The site on this target, a transcriptional regulator, posed a problem of mixed chemistry. Its mostly helical surface set arginines and glutamates close beside a hydrophobic patch of tryptophan, isoleucine and leucine. An antibody had to cover the greasy part while offering partners to charges of both signs, since burying an unpaired charge is costly.

Target sequence: MEKSIARNISEARRIETWLHSQITEMGTTNVAKVAGVNKSTVSRWREKLVPNMSLLLAILLANREAGKGDMEA

Starting antibody Fv: VH: QVQLVQSGAEVKKPGASVKVSCKASGYTFTSSYMVWVRQAPGQGLEWMGDLLPLIDLKFYSENFKGRVTMTRDTSTSTVYMELSSLRSEDTAVYYCARLRTSIGLILHWGQGTLVTVSS VL: DIQMTQSPSSLSASVGDRVTITCQASQDINNHLSWYQQKPGKAPKLLIYYADSLADGVPSRFSGSGSGQDYTLTISSLQPEDFATYYCLQGFDPPLTFGQGTKLEIK

All structures and outcomes here were computed by a predictive model, and none was measured. Numbering runs sequentially along each chain, without an antibody numbering scheme. Antibody residues are marked heavy or light, and the residues they contact are the target's.

In the starting model, heavy CDR-H2 covered target Ile15, Trp18 and Leu61 and paired with Arg14. CDR-H3 hydrogen-bonded to Glu65, while the light chain lay along the helical stretch from Lys3 to Arg14.

## Candidate 1: heavy 56

The first change was heavy Asp56→Leu, at a CDR-H2 position that only grazed target Trp18. Predicted affinity stayed about level with the starting design. Leucine grazed Trp18 just as lightly, so the position was probably too peripheral for a hydrophobic side chain to bury much. The change was not kept.

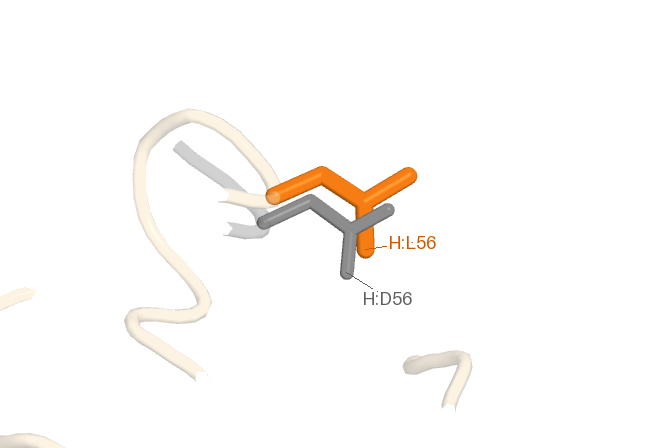
Heavy Asp56→Leu, with the old side chain gray and the new one orange; target residues, blue in these close-ups, are too distant to appear here. These views use one predicted model apiece and draw its polar contacts as dashes; some don't hold up in repeat predictions, and the text doesn't count them.

## Candidate 2: heavy 56 and 102, light 32

This candidate combined heavy Asp56→Tyr, heavy Ser102→Tyr and light His32→Glu. Beyond the marginal aspartate, the serine had packed against target Ala62 and bonded through its backbone to Glu65, and the histidine had rested on Lys3 and Arg7.

The combination seemed to hurt predicted binding and was dropped. The model could not place the antibody reliably. A tyrosine may have been too large for the serine's space, but no single change could be blamed.

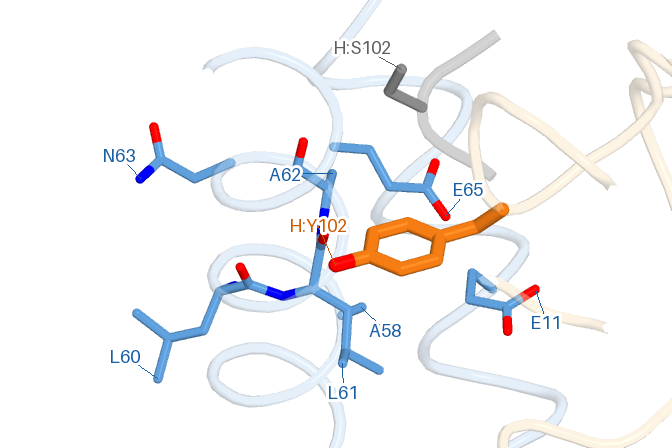
Heavy Ser102→Tyr, laid onto the earlier design's pose, with target Glu11, Leu61, Ala62 and Glu65 among the surrounding residues.

## Candidate 3: heavy 107

Heavy Leu107→Asn altered a CDR-H3 residue that brushed target Met71 and Glu72. Taken on its own, it appeared neutral for predicted binding. Asparagine made no lasting contact. Elsewhere, light Asp93 gained a salt bridge to Arg13 and light His32 left Lys3. The leucine had apparently contributed little, and the starting design stood.

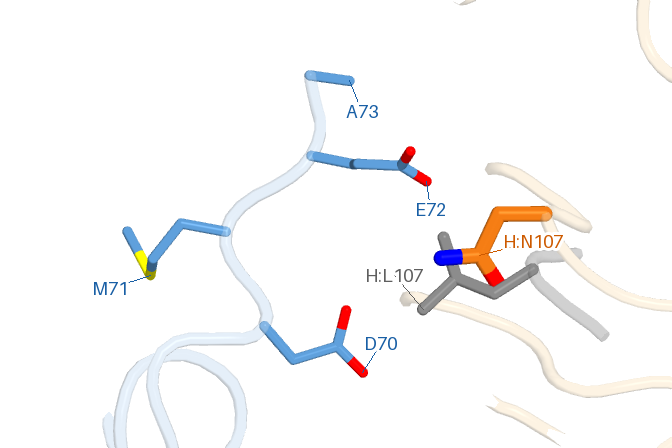
Heavy Leu107→Asn beside target Asp70, Met71, Glu72 and Ala73.

## Candidate 4: heavy 33

Heavy Tyr33→Phe removed the hydroxyl from a CDR-H1 ring that had both packed against and hydrogen-bonded to target Glu11. Introduced into the best design so far, it produced no net change in predicted binding and was not kept. The pose was uncertain, however, so this was weak evidence that the hydroxyl was dispensable.

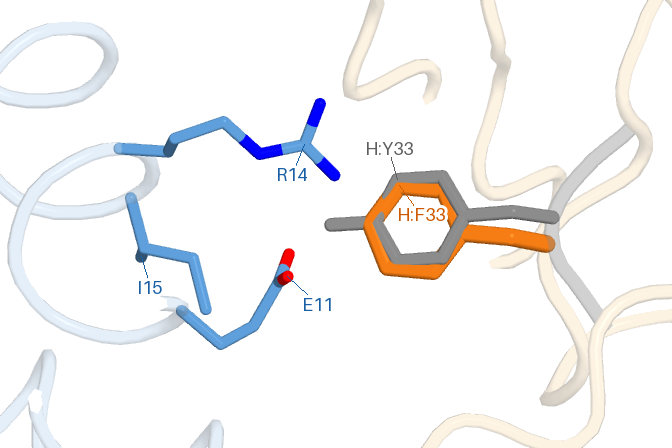
Heavy Tyr33→Phe near target Glu11, Arg14 and Ile15.

## Candidate 5: heavy 27, 33 and 107

Heavy Tyr27→Phe, Tyr33→Ile and Leu107→Phe came together. Of the old residues, the first had no regular contact, the second held target Glu11, and the third skimmed Met71 and Glu72.

Predicted affinity declined, no dependable pose emerged, and the set was discarded. Since phenylalanine had been tolerated at heavy 33, losing the ring was a plausible cause, though the other changes could have contributed.

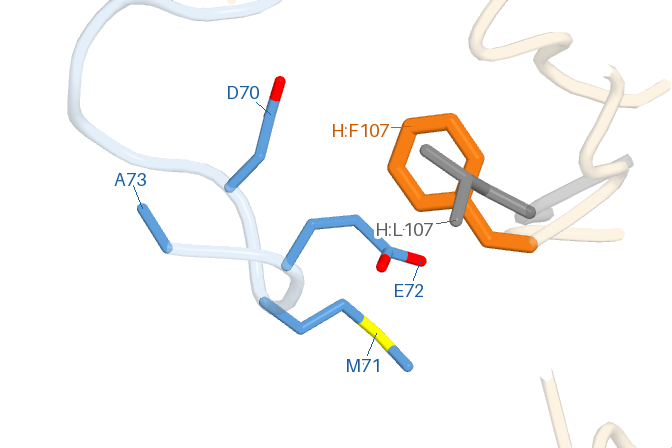
Heavy Leu107→Phe beside the target segment from Asp70 to Ala73.

## Candidate 6: heavy 56 and 98, light 92

The changes were heavy Asp56→Glu, heavy Arg98→Gln and light Phe92→Trp. The heavy residues had been at the margins of target Trp18 and Met71, respectively. The phenylalanine had packed on Ala6, with a backbone hydrogen bond to Ser10.

Together they seemed to do little to predicted binding and were left behind. Heavy Glu56 remained marginal and heavy Gln98 had no stable contact. Light Trp92 covered Ala6 and Arg7 but lacked the Ser10 bond. Heavy Arg100 gained a bond to the Glu65 backbone, while light His32 lost Lys3, so small gains and losses may have cancelled.

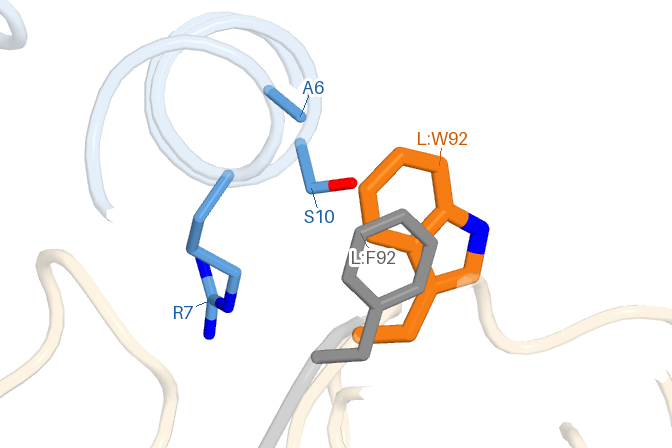
Light Phe92→Trp with target Ala6, Arg7 and Ser10.

## Candidate 7: heavy 31 and 57

Heavy Ser31→Asp was paired with heavy Leu57→Met. The serine, in CDR-H1, had scarcely reached target Arg64 and Glu65, while the leucine, in CDR-H2, had sat on Ile15 and Trp18.

Taken as a pair, they appeared to favor predicted binding strongly, and this became the best design so far. Heavy Asp31 formed a salt bridge with Arg64, and heavy Met57 kept both hydrophobic contacts. Heavy Ile55 also settled onto Trp18, heavy Arg100 bonded to the Glu65 backbone, and the light Phe92 backbone bonded to Arg7, although light His32 lost Lys3. The new charge pair and a flexible methionine fitting the patch were both reasonable explanations, but neither change was tested alone.

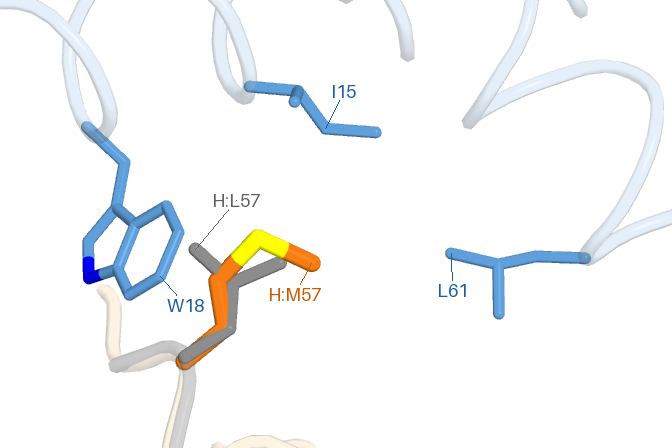
Heavy Leu57→Met with target Ile15, Trp18 and Leu61.

## Candidate 8: heavy 57

Heavy Met57→Phe put a ring where methionine had lain against target Ile15 and Trp18. In the best design so far, this produced a loss in predicted binding. Phenylalanine kept those contacts and added Leu61, and heavy Leu54 reached Arg64. However, heavy Ile55 came off Trp18 and heavy Arg100 lost its bond to Glu65. The rigid ring probably made room for itself at its neighbors' expense, and methionine stayed.

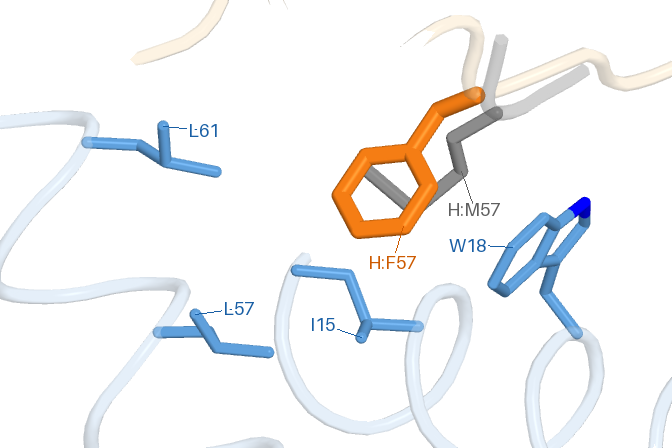
Heavy Met57→Phe among target Ile15, Trp18, Leu57 and Leu61.

## Candidate 9: heavy 28, 56 and 104

This candidate carried heavy Thr28→Ala, Asp56→Trp and Gly104→Lys. The threonine no longer had a consistent contact, the aspartate grazed target Trp18, and the CDR-H3 glycine lay just within reach of Arg7.

Predicted affinity fell sharply, and none was kept. Heavy Ala28 and Trp56 made only glancing contacts, with Lys68 and Trp18. Heavy Lys104 formed a salt bridge with Glu11, but the backbones of light Gly91 and Phe92 both lost their bonds to Arg7. A long cationic side chain may have displaced that arginine, although its effect was not isolated.

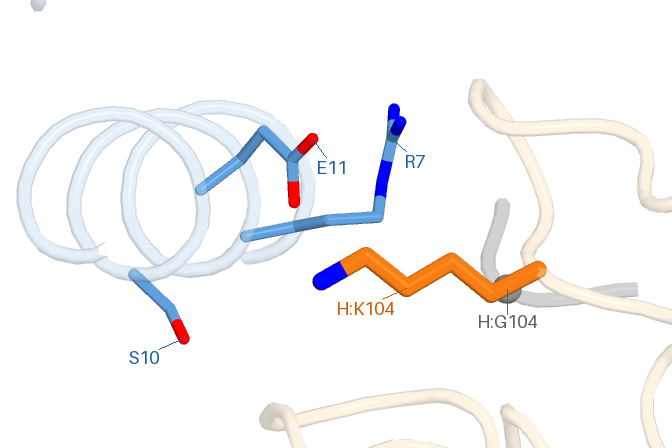
Heavy Gly104→Lys with target Arg7, Ser10 and Glu11.

## Candidate 10: light 96

Light Leu96→Phe enlarged a CDR-L3 residue that had no settled contact with the target. The change seemed to help predicted binding and was carried forward. The ring packed against Arg7, and heavy Thr101 gained a hydrogen bond to Arg14, while light Pro94 came away from Ser10. Aromatic faces suit arginine's flat, charged end, and this one probably filled space the leucine could not reach.

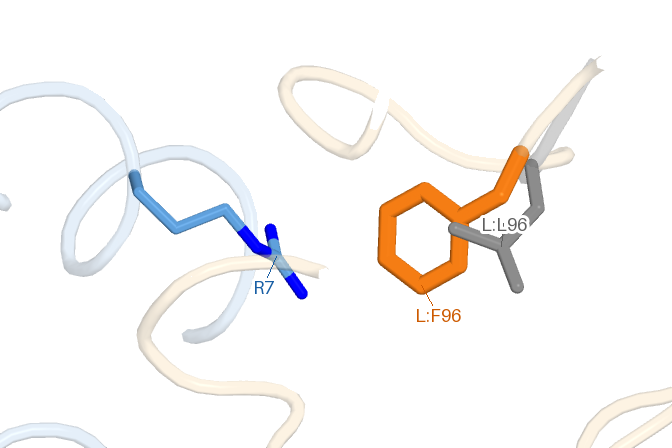
Light Leu96→Phe with target Arg7.

## Candidate 11: heavy 50 and 52

Heavy Asp50→Trp and Leu52→Phe both altered CDR-H2, where the aspartate had formed a salt bridge with target Arg14 and the leucine had packed on Leu61. Together they appeared to disfavor predicted binding strongly and were dropped. With no trustworthy pose, I could only infer that removing the arginine's countercharge, crowding the interface, or both, had been costly.

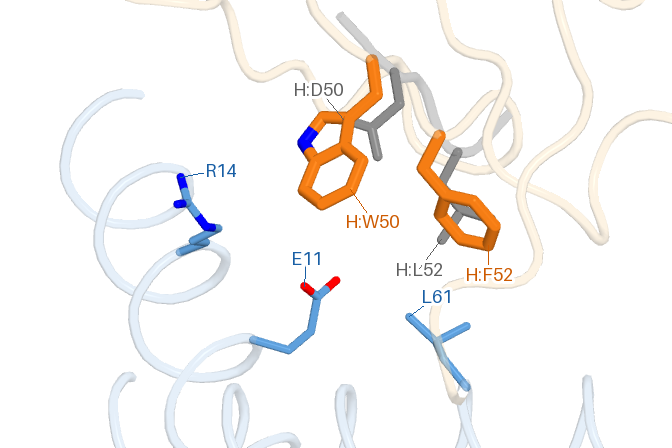
Heavy Asp50→Trp and Leu52→Phe with target Glu11, Arg14 and Leu61.

## Candidate 12: heavy 33, 50 and 104

Here heavy Asp50→Trp came with heavy Tyr33→Pro and Gly104→Pro. The aspartate had paired with target Arg14 and the tyrosine had bonded to Glu11, while the glycine had no persistent contact.

Introduced into the best design so far, they produced a large predicted loss and an unresolved pose, and were discarded. Heavy Trp50 had now appeared in both of these steep declines, which cast suspicion on it, but the prolines could also have distorted their loops.

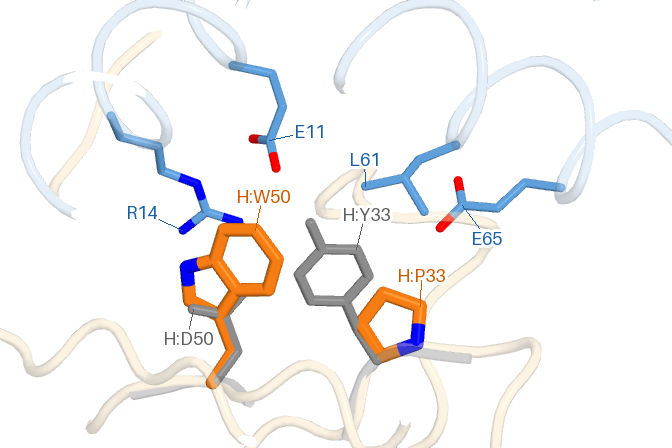
Heavy Asp50→Trp and Tyr33→Pro, laid onto the earlier design's pose, with target Glu11, Arg14, Leu61 and Glu65.

## Candidate 13: heavy 101, light 91 and 94

Heavy Thr101→Tyr joined light Gly91→Leu and Pro94→Asn. The CDR-H3 threonine had hydrogen-bonded to target Arg7, Glu11 and Arg14, and through its backbone to Arg7 and Glu65. In CDR-L3, the glycine had only skirted Arg7 and the proline had rested on Arg14.

Predicted affinity improved, and all three were kept. Heavy Tyr101 retained the backbone bonds, lay along Arg7, Ser10, Glu11 and Arg14, and hydrogen-bonded to Ser10. Light Leu91 bonded to Arg7 through its backbone, and light Asn94 added a hydrogen bond to the packing on Arg14.

The pose also shifted. Heavy Asp31, Ser32 and Tyr33 gained contacts with Arg64, Glu65 and Glu11, respectively, while heavy Phe59 left Ile15 and heavy Arg100 lost Met71 and the Glu65 backbone. Broader coverage of the charged helix probably helped, but the credit belonged to the set.

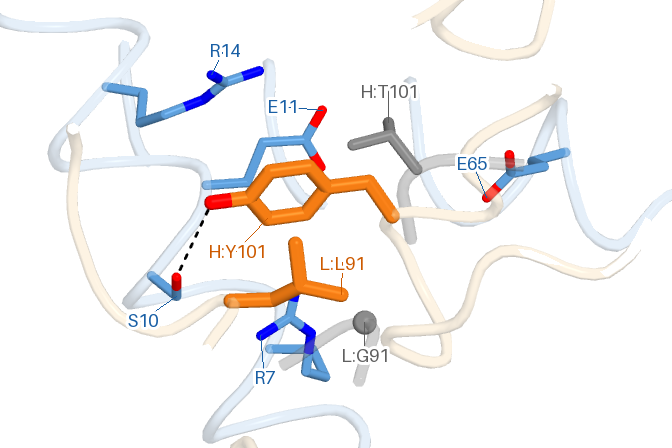
Heavy Thr101→Tyr and light Gly91→Leu with target Arg7, Ser10, Glu11, Arg14 and Glu65.

## Candidate 14: heavy 98, light 50

Heavy Arg98→Ile was combined with light Tyr50→Val. By now the arginine formed a salt bridge with target Asp70, and the CDR-L2 tyrosine packed on Lys3 and Arg7.

The pair seemed to hurt predicted binding severely and was not retained. Neither replacement held the target. Heavy Ser32 also lost Glu65, light Phe92 lost Ser10, and light Asn94 no longer packed on Arg14. The shorter side chains probably loosened the wider interface. Glutamine had been tolerated at heavy 98 in candidate 6, but that design had no Asp70 bridge to lose.

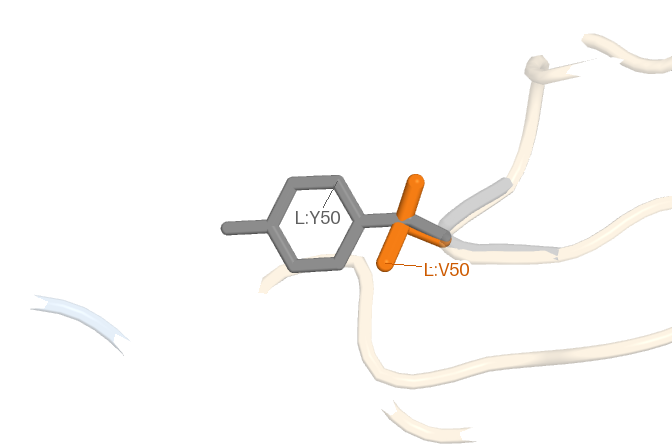
Light Tyr50→Val, with the old binder laid onto the new pose and no target residue near enough to draw.

## Candidate 15: heavy 54, light 96

Heavy Leu54→Met and light Phe96→Trp changed residues that now packed on target Arg64 and Arg14, respectively. Taken together, they appeared to disfavor predicted binding and were set aside. Both contacts survived, the methionine also reached Leu61, and heavy Tyr101 gained bonds to the backbone of Ser10 and Glu11. The contacts did not explain the decline.

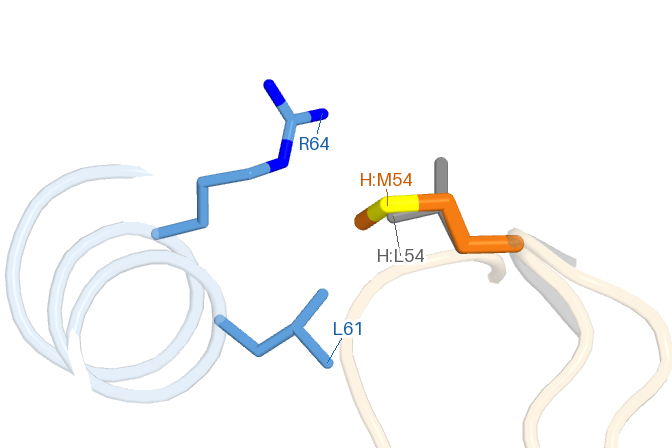
Heavy Leu54→Met with target Leu61 and Arg64.

## Candidate 16: heavy 52

Heavy Leu52→Ile changed the branching of a side chain packed against target Leu61. Introduced into the best design so far, it produced a loss in predicted binding, so leucine stayed. Isoleucine still touched Leu61, but heavy Ile55 lost Trp18 and heavy Ser32 lost Glu65. Branching closer to the backbone may have nudged the neighboring loops out of position.

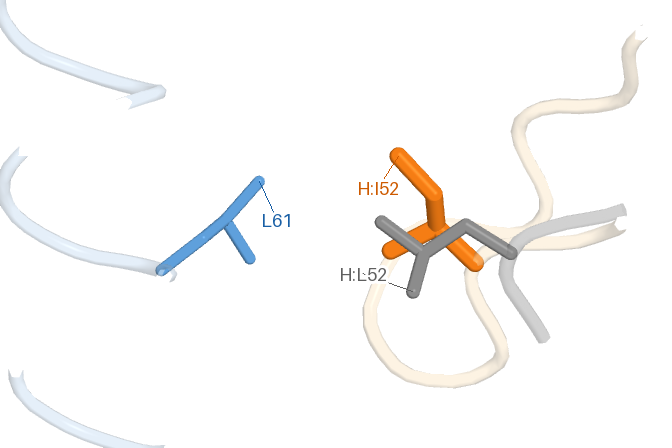
Heavy Leu52→Ile with target Leu61.

## What the target wanted

The best design overall was candidate 13, with a confidently modelled interface and far better predicted binding than the start. It carried heavy Ser31→Asp, Leu57→Met and Thr101→Tyr, with light Gly91→Leu, Pro94→Asn and Leu96→Phe.

Final sequence: VH: QVQLVQSGAEVKKPGASVKVSCKASGYTFTDSYMVWVRQAPGQGLEWMGDLLPLIDMKFYSENFKGRVTMTRDTSTSTVYMELSSLRSEDTAVYYCARLRYSIGLILHWGQGTLVTVSS VL: DIQMTQSPSSLSASVGDRVTITCQASQDINNHLSWYQQKPGKAPKLLIYYADSLADGVPSRFSGSGSGQDYTLTISSLQPEDFATYYCLQLFDNPFTFGQGTKLEIK

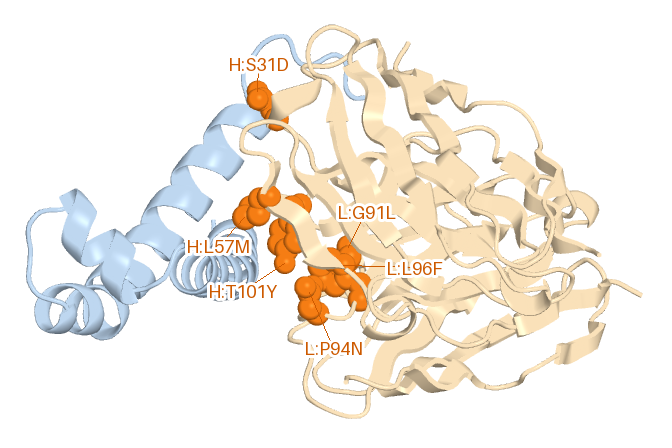
The final complex, with the target pale blue, the binder pale orange and the side chains that differ from the start as orange spheres.

The predictions favored designs that paired the target's charges: acids at heavy 31, heavy 50 and light 93 for Arg64, Arg14 and Arg13, and arginines at heavy 98 and 100 for Asp70 and Glu65. Along the charged helix they favored aromatics at heavy 33 and 101 and light 50 and 96, with a polar asparagine at light 94. Backbone bonds from heavy 101 and 102 and light 91 and 92 completed that network. Of the gains, only light Phe96 was isolated.

On the hydrophobic patch, the predictions favored aliphatic side chains of the right shape, with leucine over isoleucine at heavy 52 and methionine over phenylalanine at heavy 57, alongside heavy Ile55 and Phe59. Heavy 56 and 107 offered little. The changes to avoid, though seen only in combinations, were bulk at heavy 50 or 102, lysine or proline at heavy 104, loss of the ring at heavy 33 or light 50, and removal of an established salt bridge. An added contact was no guarantee of a predicted gain, especially when neighboring residues lost theirs.